Client: How does an antibody grip a surface rich in arginines, dotted with acids, and offering only small hydrophobic patches? The target is a helix-turn-helix protein from Actinomycetes.

Target sequence: MTWKKLDQIRRENPVTDEEEYGQAYAEASLAFELARLVYGLRTQAGLTQTELARRMGTTQSSVARWESGGSLPTIDLLDRLGRAVDVRLELVASHHDPTSSKDSPSCAVAFGAR

Starting antibody Fv: VH: EVQLVQSGAEVKKPGASVKVSCKASGYNIADYFIYWVRQAPGQGLEWIGEILLYLDRTNFNEKFKSRATLTVDTSTSTAYLELSSLRSEDTAVYYCARSVLLRYWGQGTLVTVSS VL: DIQMTQSPSSLSASVGDRVTITCKASQNIDIYLAWFQQKPGKAPKGLIYSASRLQSGVPSRFSGSGSGTDFTLTISSLQPEDFATYYCQQTFDSLWTFGQGTKVEIK

Predicted starting complex, target first:
């Protein structure tokens, strides 16, 4: 069974039993994972949402929306965030080998505070 | 590694201006906020403001906003605080710092304002 | 402005003592409080942020607690290098403000 199958079932039958979909909820979406990243970077900087927004040149409501998973932060946003809170970020592309316990890294791009 | 080296002590008269420099090494000065904090003799710390050139963000403590100017010169890797219309209560050690948690500090610059 | 008031203004202690310093905010600042250490003639050094989180490289004998208006810095077993002045800082609003300091002196 693929992820799309579970997602299609969810849309056709709105979730009424969290146990039935427990595995699907354990697989965090990209938006949720990036929301946790934004939240983590802000809290590790010791800043409120308002004070982070002030340093990024954006609004508190935008920061709240990213942290809730209500919108997907862009790479440009993550770059601005990293610079505002003094954090180096990297995007790493690796070759996936399902027969190995370790992926082979191929390239990385550094951004944010460098 | 990251180092912030500030200009030497200054003695000024009331009404003058002072320009304190903060030379950065070990990183690209345009990419990080530089924070300015001062400490009057025997007193606590007072935040002045912050600047990040790349994002074009400059924020001030309202107390200083009318008299303070923050700049960054990327060609010399140097940040500047200029404070005008000096008064005796501006006598303090002026610090630059980097990182939102203020992890890296310059050595401080004593500015004495006396008539 | 959010006023930060530290207690005591100074204290005398011996190596090995447990030292407790308090910081009170004039309004609720949630957990947005940091602690700094400063030795004479030196720039401040960050110890704690978000009330209780240790900065990297800070010894585990330092701990912070509190939320709202009342905060505590604790040094569980004072070491010779810990004789210094300690400051709290609120990072809750747009005007960062610091406490007046607590001087920890050798008895």
């Amino acid at each position: 069974m693929t992820w799309k199958k579970l997602d299609q079932i969810r849309r056709e039958n709105p979730v009424t039993d969290e146990e039935e979909y427990g595995q699907a909820y354990a697989e965090a979406s990209l938006a949720f994972e990036l929301a946790r990243l934004v939240y983590g970077l802000r809290t590790q900087a010791g800043l409120t949402q308002t004070e982070l927004a002030r340093r990024m040149g954006t609004t508190q409501s935008s920061v709240a929306r990213w942290e809730s998973g209500g919108s997907l932060p862009t790479i440009d946003l993550l770059d601005r965030l990293g610079r505002a809170v003094d954090v180096r970020l990297e995007l790493v592309a690796s070759h996936h080998d399902p027969t190995s316990s370790k992926d082979s890294p191929s390239c990385a791009v550094a951004f944010g505070a460098r | 590694e990251v180092q912030l080296v500030q200009s030497g002590a200054e003695v000024k008269k009331p009404g003058a201006s002072v320009k304190v420099s903060c030379k950065a090494s070990g990183y690209n000065i345009a990419d990080y906020f530089i924070y300015w904090v001062r400490q009057a003799p025997g007193q606590g710390l007072e935040w002045i403001g912050e600047i990040l050139l790349y994002l074009d963000r400059t924020n001030f403590n309202e107390k200083f906003k009318s008299r303070a100017t923050l700049t960054v010169d990327t060609s010399t890797s140097t940040a500047y605080l200029e404070l005008s219309s000096l008064r005796s209560e501006d006598t303090a050690v002026y610090y630059c710092a980097r990182s939102v948690l203020l992890r890296y500090w310059g050595q401080g610059t004593l500015v004495t304002v006396s008539s | 402005d959010i006023q930060m008031t530290q207690s005591p203004s100074s204290l005398s202690a011996s190596v090995g003592d447990r030292v407790t310093i308090t910081c009170k905010a004039s309004q609720n600042i949630d957990i947005y409080l940091a602690w700094f250490q400063q030795k004479p003639g030196k720039a401040p050094k960050g110890l704690i942020y978000s009330a209780s989180r240790l900065q990297s490289g800070v010894p585990s004998r330092f701990s912070g607690s509190g939320s709202g208006t009342d905060f505590t810095l604790t040094i569980s077993s004072l070491q010779p290098e810990d004789f210094a002045t300690y400051y709290c800082q609120q990072t809750f609003d747009s005007l960062w403000t610091f406490g007046q300091g607590t001087k920890v002196e050798i008895k």

Consultant: It has to match both charge and shape. Every structure and outcome we discuss is computed, and none is measured. Numbering is sequential along each chain; HC and LC mark the binder's heavy and light chains, and unmarked residues are the target's.

Client: What about HC I34T and L52G with LC F92Y?

Consultant: HC Ile34 has no stable contact, HC Leu52 rests on Arg83, and LC Phe92 on Thr48. The mutant comes out far behind in the prediction, with no reliable pose. Glycine may remove packing and loosen the loop, but no swap is isolated.

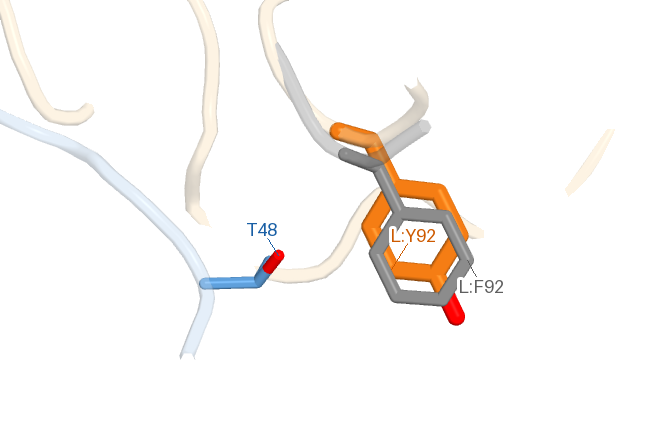
LC F92Y beside Thr48, with the old side chain gray, the new one orange and the target blue. Throughout, dashed lines are the polar contacts of just the one model drawn; some don't hold up in repeat predictions, and the text doesn't count them.

Client: And HC Y32F with LC T91K?

Consultant: HC Tyr32 lies against Asp86, Ala113 and Arg114; LC Thr91 hydrogen-bonds to the Gly46 backbone. This is a better predicted binder and becomes the running best. The phenylalanine keeps those neighbours, while the lysine only grazes Ala45, Gly46, Thr48 and Glu51. HC Ser99 loses its Asp86 hydrogen bond and LC Phe92 its packing, so the contacts don't explain the gain.

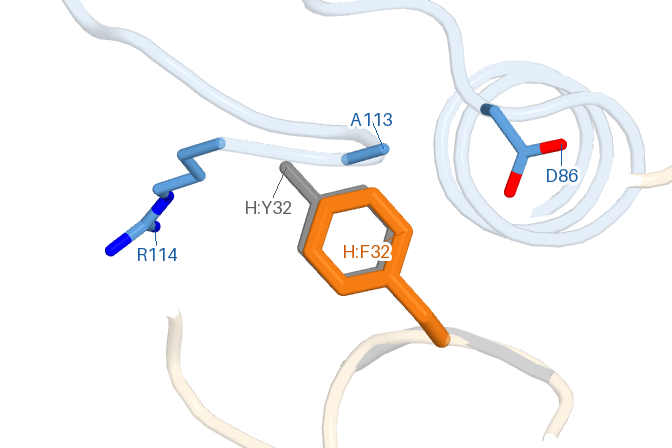
HC Y32F with Asp86, Ala113 and Arg114.

Client: What do HC S99R and LC W96E do?

Consultant: HC Ser99 now just brushes Asp86, and LC Trp96 leans on Arg55. The modelled interaction gets much weaker, and no dependable pose emerges. Both new charges look complementary, but the arginine may not fit, and glutamate lacks tryptophan's broad face.

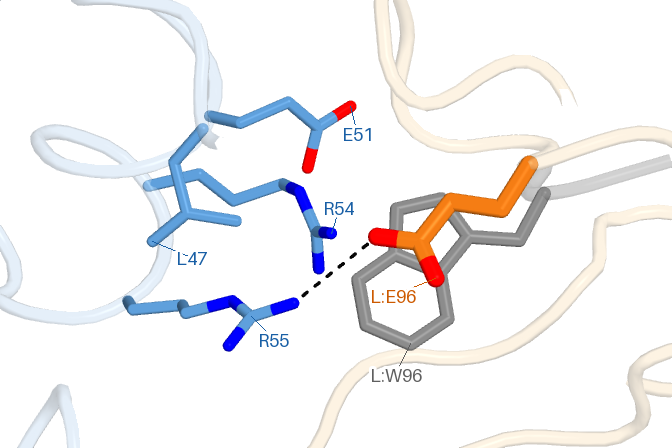
LC W96E with Leu47, Glu51, Arg54 and Arg55.

Client: How about LC Y49S, S50Y and K91Q?

Consultant: LC Tyr49, in the framework, sits against Gln44; LC Ser50 skims Thr43 and Gly46; LC Lys91 has its glancing contacts. The predicted effect is strongly negative, leaving the placement uncertain. Moving the ring along one position could leave a gap and crowd the target's turn.

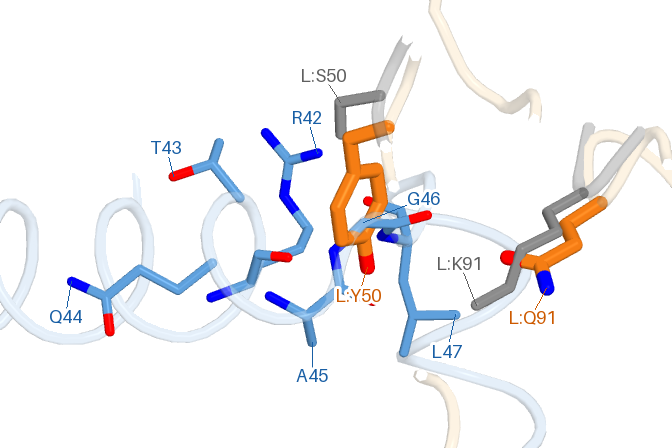
LC K91Q and S50Y overlaid on the earlier pose, beside Arg42 through Leu47.

Client: And HC L55S with LC S94F?

Consultant: HC Leu55 lies across Arg80 and Arg83, while LC Ser94 bonds through its backbone to Glu51. This mutant is predicted to bind far more weakly and cannot be placed confidently. Lost arginine packing or added bulk near Glu51 could be responsible.

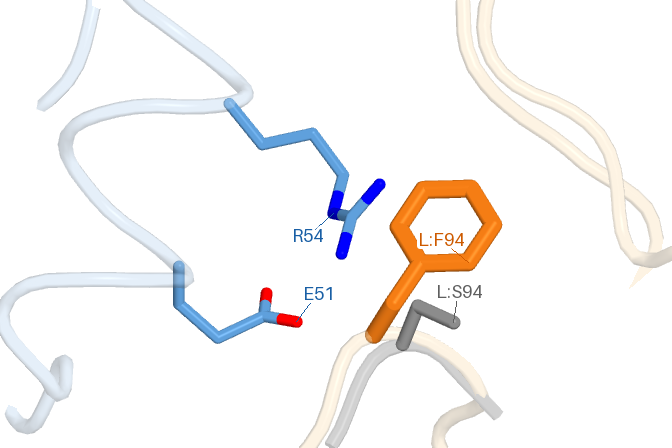
LC S94F with Glu51 and Arg54.

Client: What happens with HC Y35F and V100D plus LC Y32M?

Consultant: HC Tyr35 grazes Arg55 and Ala84. HC Val100 nestles among Ala45, Leu47 and Val85, its backbone bonding to Asp86. LC Tyr32 hydrogen-bonds to Arg42 and covers Gly46 through Thr48. The result is a much poorer predicted binder without a trustworthy pose. Putting a charge into a hydrophobic patch is a plausible cause, though both tyrosines change too.

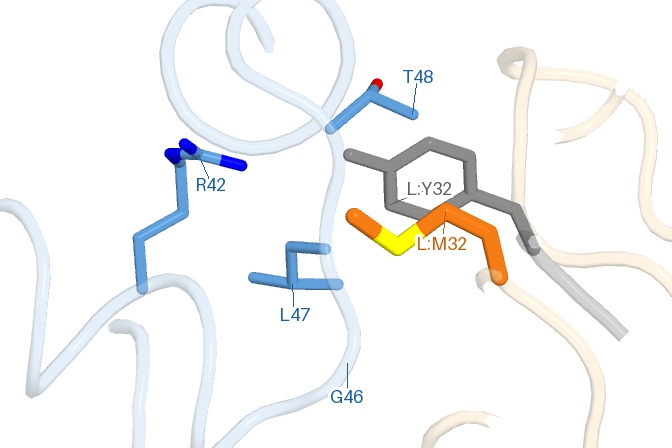
LC Y32M with Arg42, Gly46, Leu47 and Thr48.

Client: What about HC Y27R and S99H with LC R53M?

Consultant: Neither HC Tyr27 nor LC Arg53 holds a steady contact, and HC Ser99 brushes Asp86. The mutant comes out ahead in the prediction, so all three swaps join the running best.

HC Arg27 forms a salt bridge with Asp86, rests on Ala113 and bonds to its backbone. HC His99 lies against Asp86 and bonds to it through the main chain; LC Met53 stays out of contact. HC Arg98 also gains a bridge to Asp86, and LC Lys91 a bond to the Ala45 backbone, while HC Phe32 leaves Ala113 and HC Val100 loses its Asp86 bond. Better charge pairing around Asp86 probably helps, though no single swap can take credit.

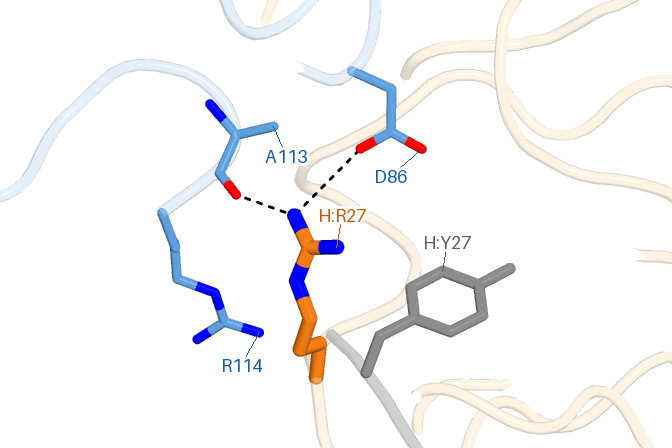
HC Y27R with Asp86, Ala113 and Arg114.

Client: And HC D31N, F33S and Y54K?

Consultant: HC Asp31 forms a salt bridge with Arg83, HC Phe33 covers Arg55 and Ala84, and HC Tyr54 flanks Arg83. The modelled interaction gets far weaker, with no settled pose. Removing an acid and two rings while adding a positive charge likely suits these arginines poorly.

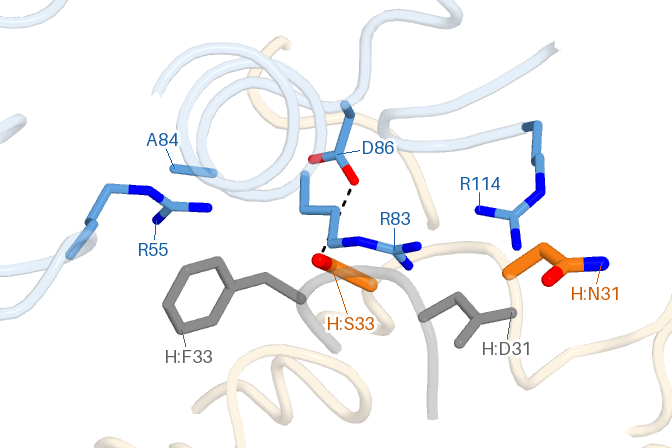
HC F33S and D31N with Arg55, Arg83 and Ala84.

Client: How do HC D31S and LC W96F fare?

Consultant: HC Asp31 pairs with Arg83, and LC Trp96 meets Arg55. The predicted effect is negative. Phenylalanine still reaches Arg55, but serine only skims Arg83 and Ala113, and LC Lys91 loses its Ala45 bond. The missing salt bridge seems the likeliest cost.

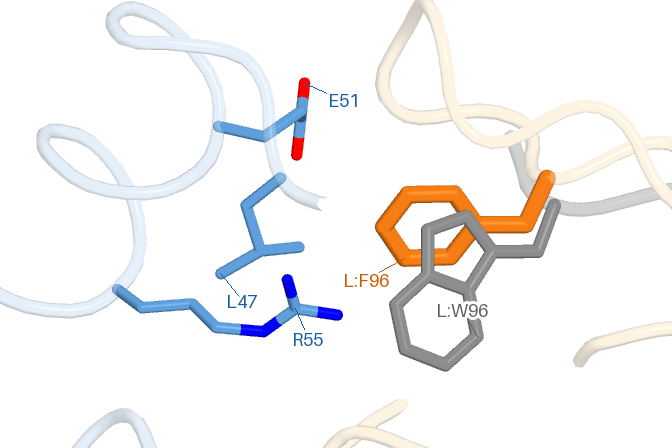
LC W96F with Leu47, Glu51 and Arg55.

Client: What about reverting with HC F32Y and LC K91T?

Consultant: HC Phe32 now grazes Arg83 and Asp86; LC Lys91 bonds to the Ala45 backbone. The prediction is essentially unchanged, and the running best stays. Tyrosine settles against Asp86, threonine bonds to the Gly46 backbone, and HC Arg27 and HC Arg98 gain packing. Either pair apparently serves in this background.

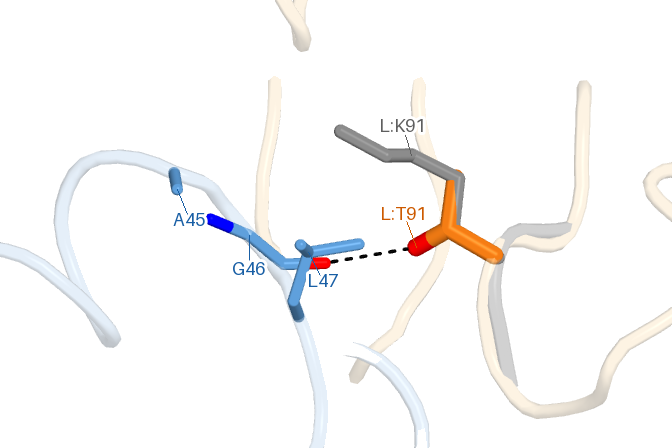
LC K91T with Ala45, Gly46 and Leu47.

Client: And HC R27Y with HC V100I?

Consultant: HC Arg27 holds Asp86 and Ala113, while HC Val100 contacts Ala45, Leu47 and Val85. This mutant is predicted to bind more weakly. Tyrosine makes no lasting contact. Isoleucine keeps the patch and gains a backbone bond to Asp86 as HC His99 loses its own, and LC Tyr32 bonds to Arg42. Losing the salt bridge may outweigh those gains.

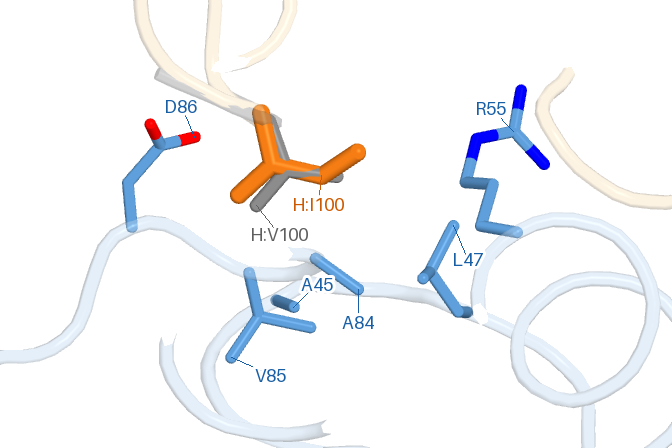
HC V100I with Ala45, Leu47, Val85 and Asp86.

Client: What if HC R27Y comes with LC F92D?

Consultant: HC Arg27 has those same partners, and LC Phe92 lightly touches Thr48 and Glu51. The pair comes out far behind in the prediction. Tyrosine again disengages, aspartate merely brushes Thr48, and HC Leu55 leaves Arg83. New contacts, including bonds from HC Tyr35 to Arg55 and HC Tyr54 to Asp79, don't compensate. Repulsion from Glu51 may compound the lost bridge.

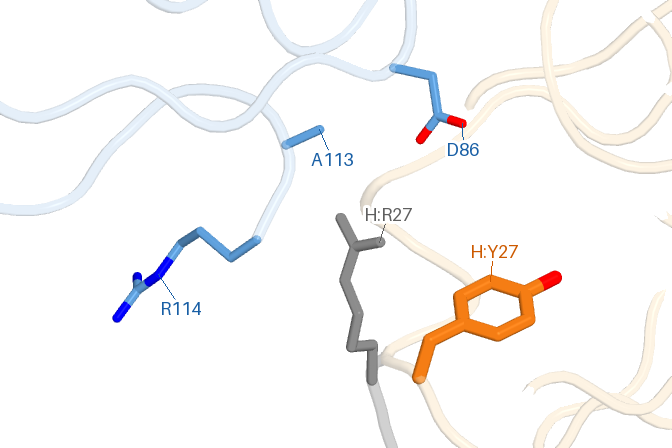
HC R27Y with Asp86, Ala113 and Arg114.

Client: How about LC S50N and F92Y?

Consultant: LC Ser50 skims Thr43 and Gly46, as LC Phe92 does Thr48 and Glu51. The modelled interaction gets stronger, making this the running best. Asparagine hydrogen-bonds to the Thr43 backbone, and tyrosine rests on Thr48. Slightly longer side chains seem to firm up loose contacts, though their shares are unknown.

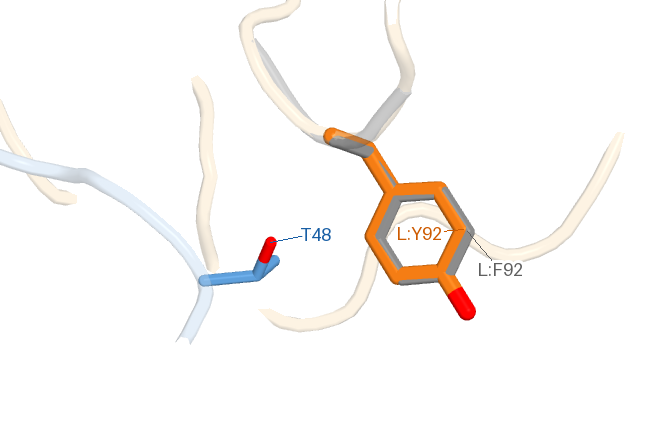
LC F92Y with Thr48.

Client: And HC D31L with HC E50N?

Consultant: These acids form salt bridges with Arg83 and Arg55, respectively. The mutant is a far poorer predicted binder, with no convincing pose, probably because both arginines lose their countercharges.

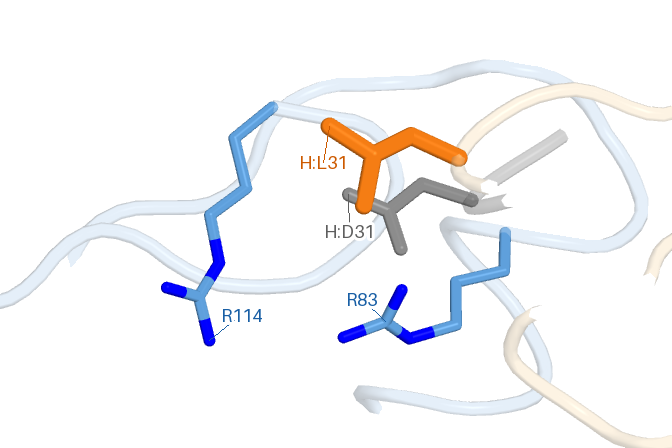
HC D31L overlaid on the earlier pose, beside Arg83 and Arg114.

Client: What do HC R57Y and L101H do?

Consultant: HC Arg57 bonds to the Arg54 backbone and touches the target's Gly57; HC Leu101 sits on Ala45. The predicted effect is heavily negative. Tyrosine bonds to Arg54 and lies against it and Arg55, while histidine keeps Ala45 and bonds to the Gln44 backbone. However, HC Val100 loses Val85 and LC Trp96 loses Arg55, suggesting that the new bonds come at the expense of central packing.

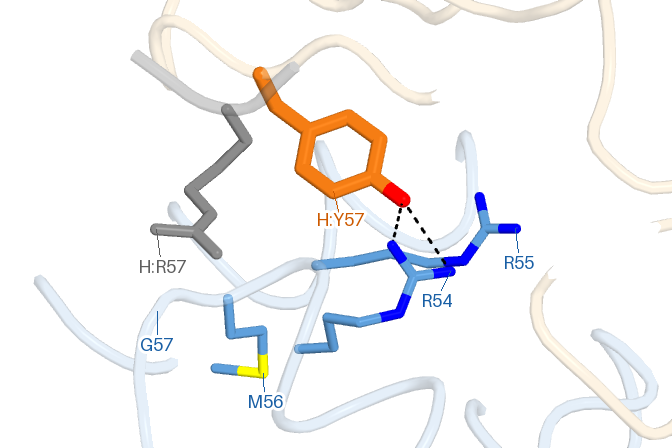
HC R57Y with the target's Arg54, Arg55, Met56 and Gly57.

Client: Which design is best overall?

Consultant: The one carrying HC Y27R, Y32F and S99H with LC S50N, R53M, T91K and F92Y. It is predicted to bind far more tightly than the start, with a confidently modelled interface.

Its sequence: VH: EVQLVQSGAEVKKPGASVKVSCKASGRNIADFFIYWVRQAPGQGLEWIGEILLYLDRTNFNEKFKSRATLTVDTSTSTAYLELSSLRSEDTAVYYCARHVLLRYWGQGTLVTVSS VL: DIQMTQSPSSLSASVGDRVTITCKASQNIDIYLAWFQQKPGKAPKGLIYNASMLQSGVPSRFSGSGSGTDFTLTISSLQPEDFATYYCQQKYDSLWTFGQGTKVEIK

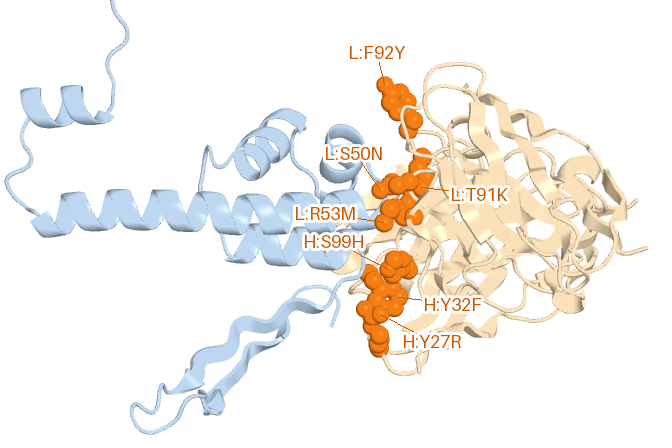
The whole final complex, with the target pale blue, the binder pale orange and the changed side chains as orange spheres.

Client: So what does this target want?

Consultant: The predictions favor local charge matching: acids at HC 31 and 50 for Arg83 and Arg55, and arginines at HC 27 and 98 around Asp86, alongside HC His99. They favor rings and leucines against the target's arginines, at HC 33, 52, 54 and 55 and LC 96, and aliphatic side chains at HC 100 and 101 near Ala45. Along Thr43 through Thr48, they favor tyrosines at LC 32, 49 and 92, with hydrogen-bond donors at LC 50 and 91.

The swaps come in groups, so individual preferences remain inferences. Still, the predictions argue against removing salt bridges, shrinking the side chains that cover arginines, placing acids by the hydrophobic patch or Glu51, and trading packing for extra hydrogen bonds.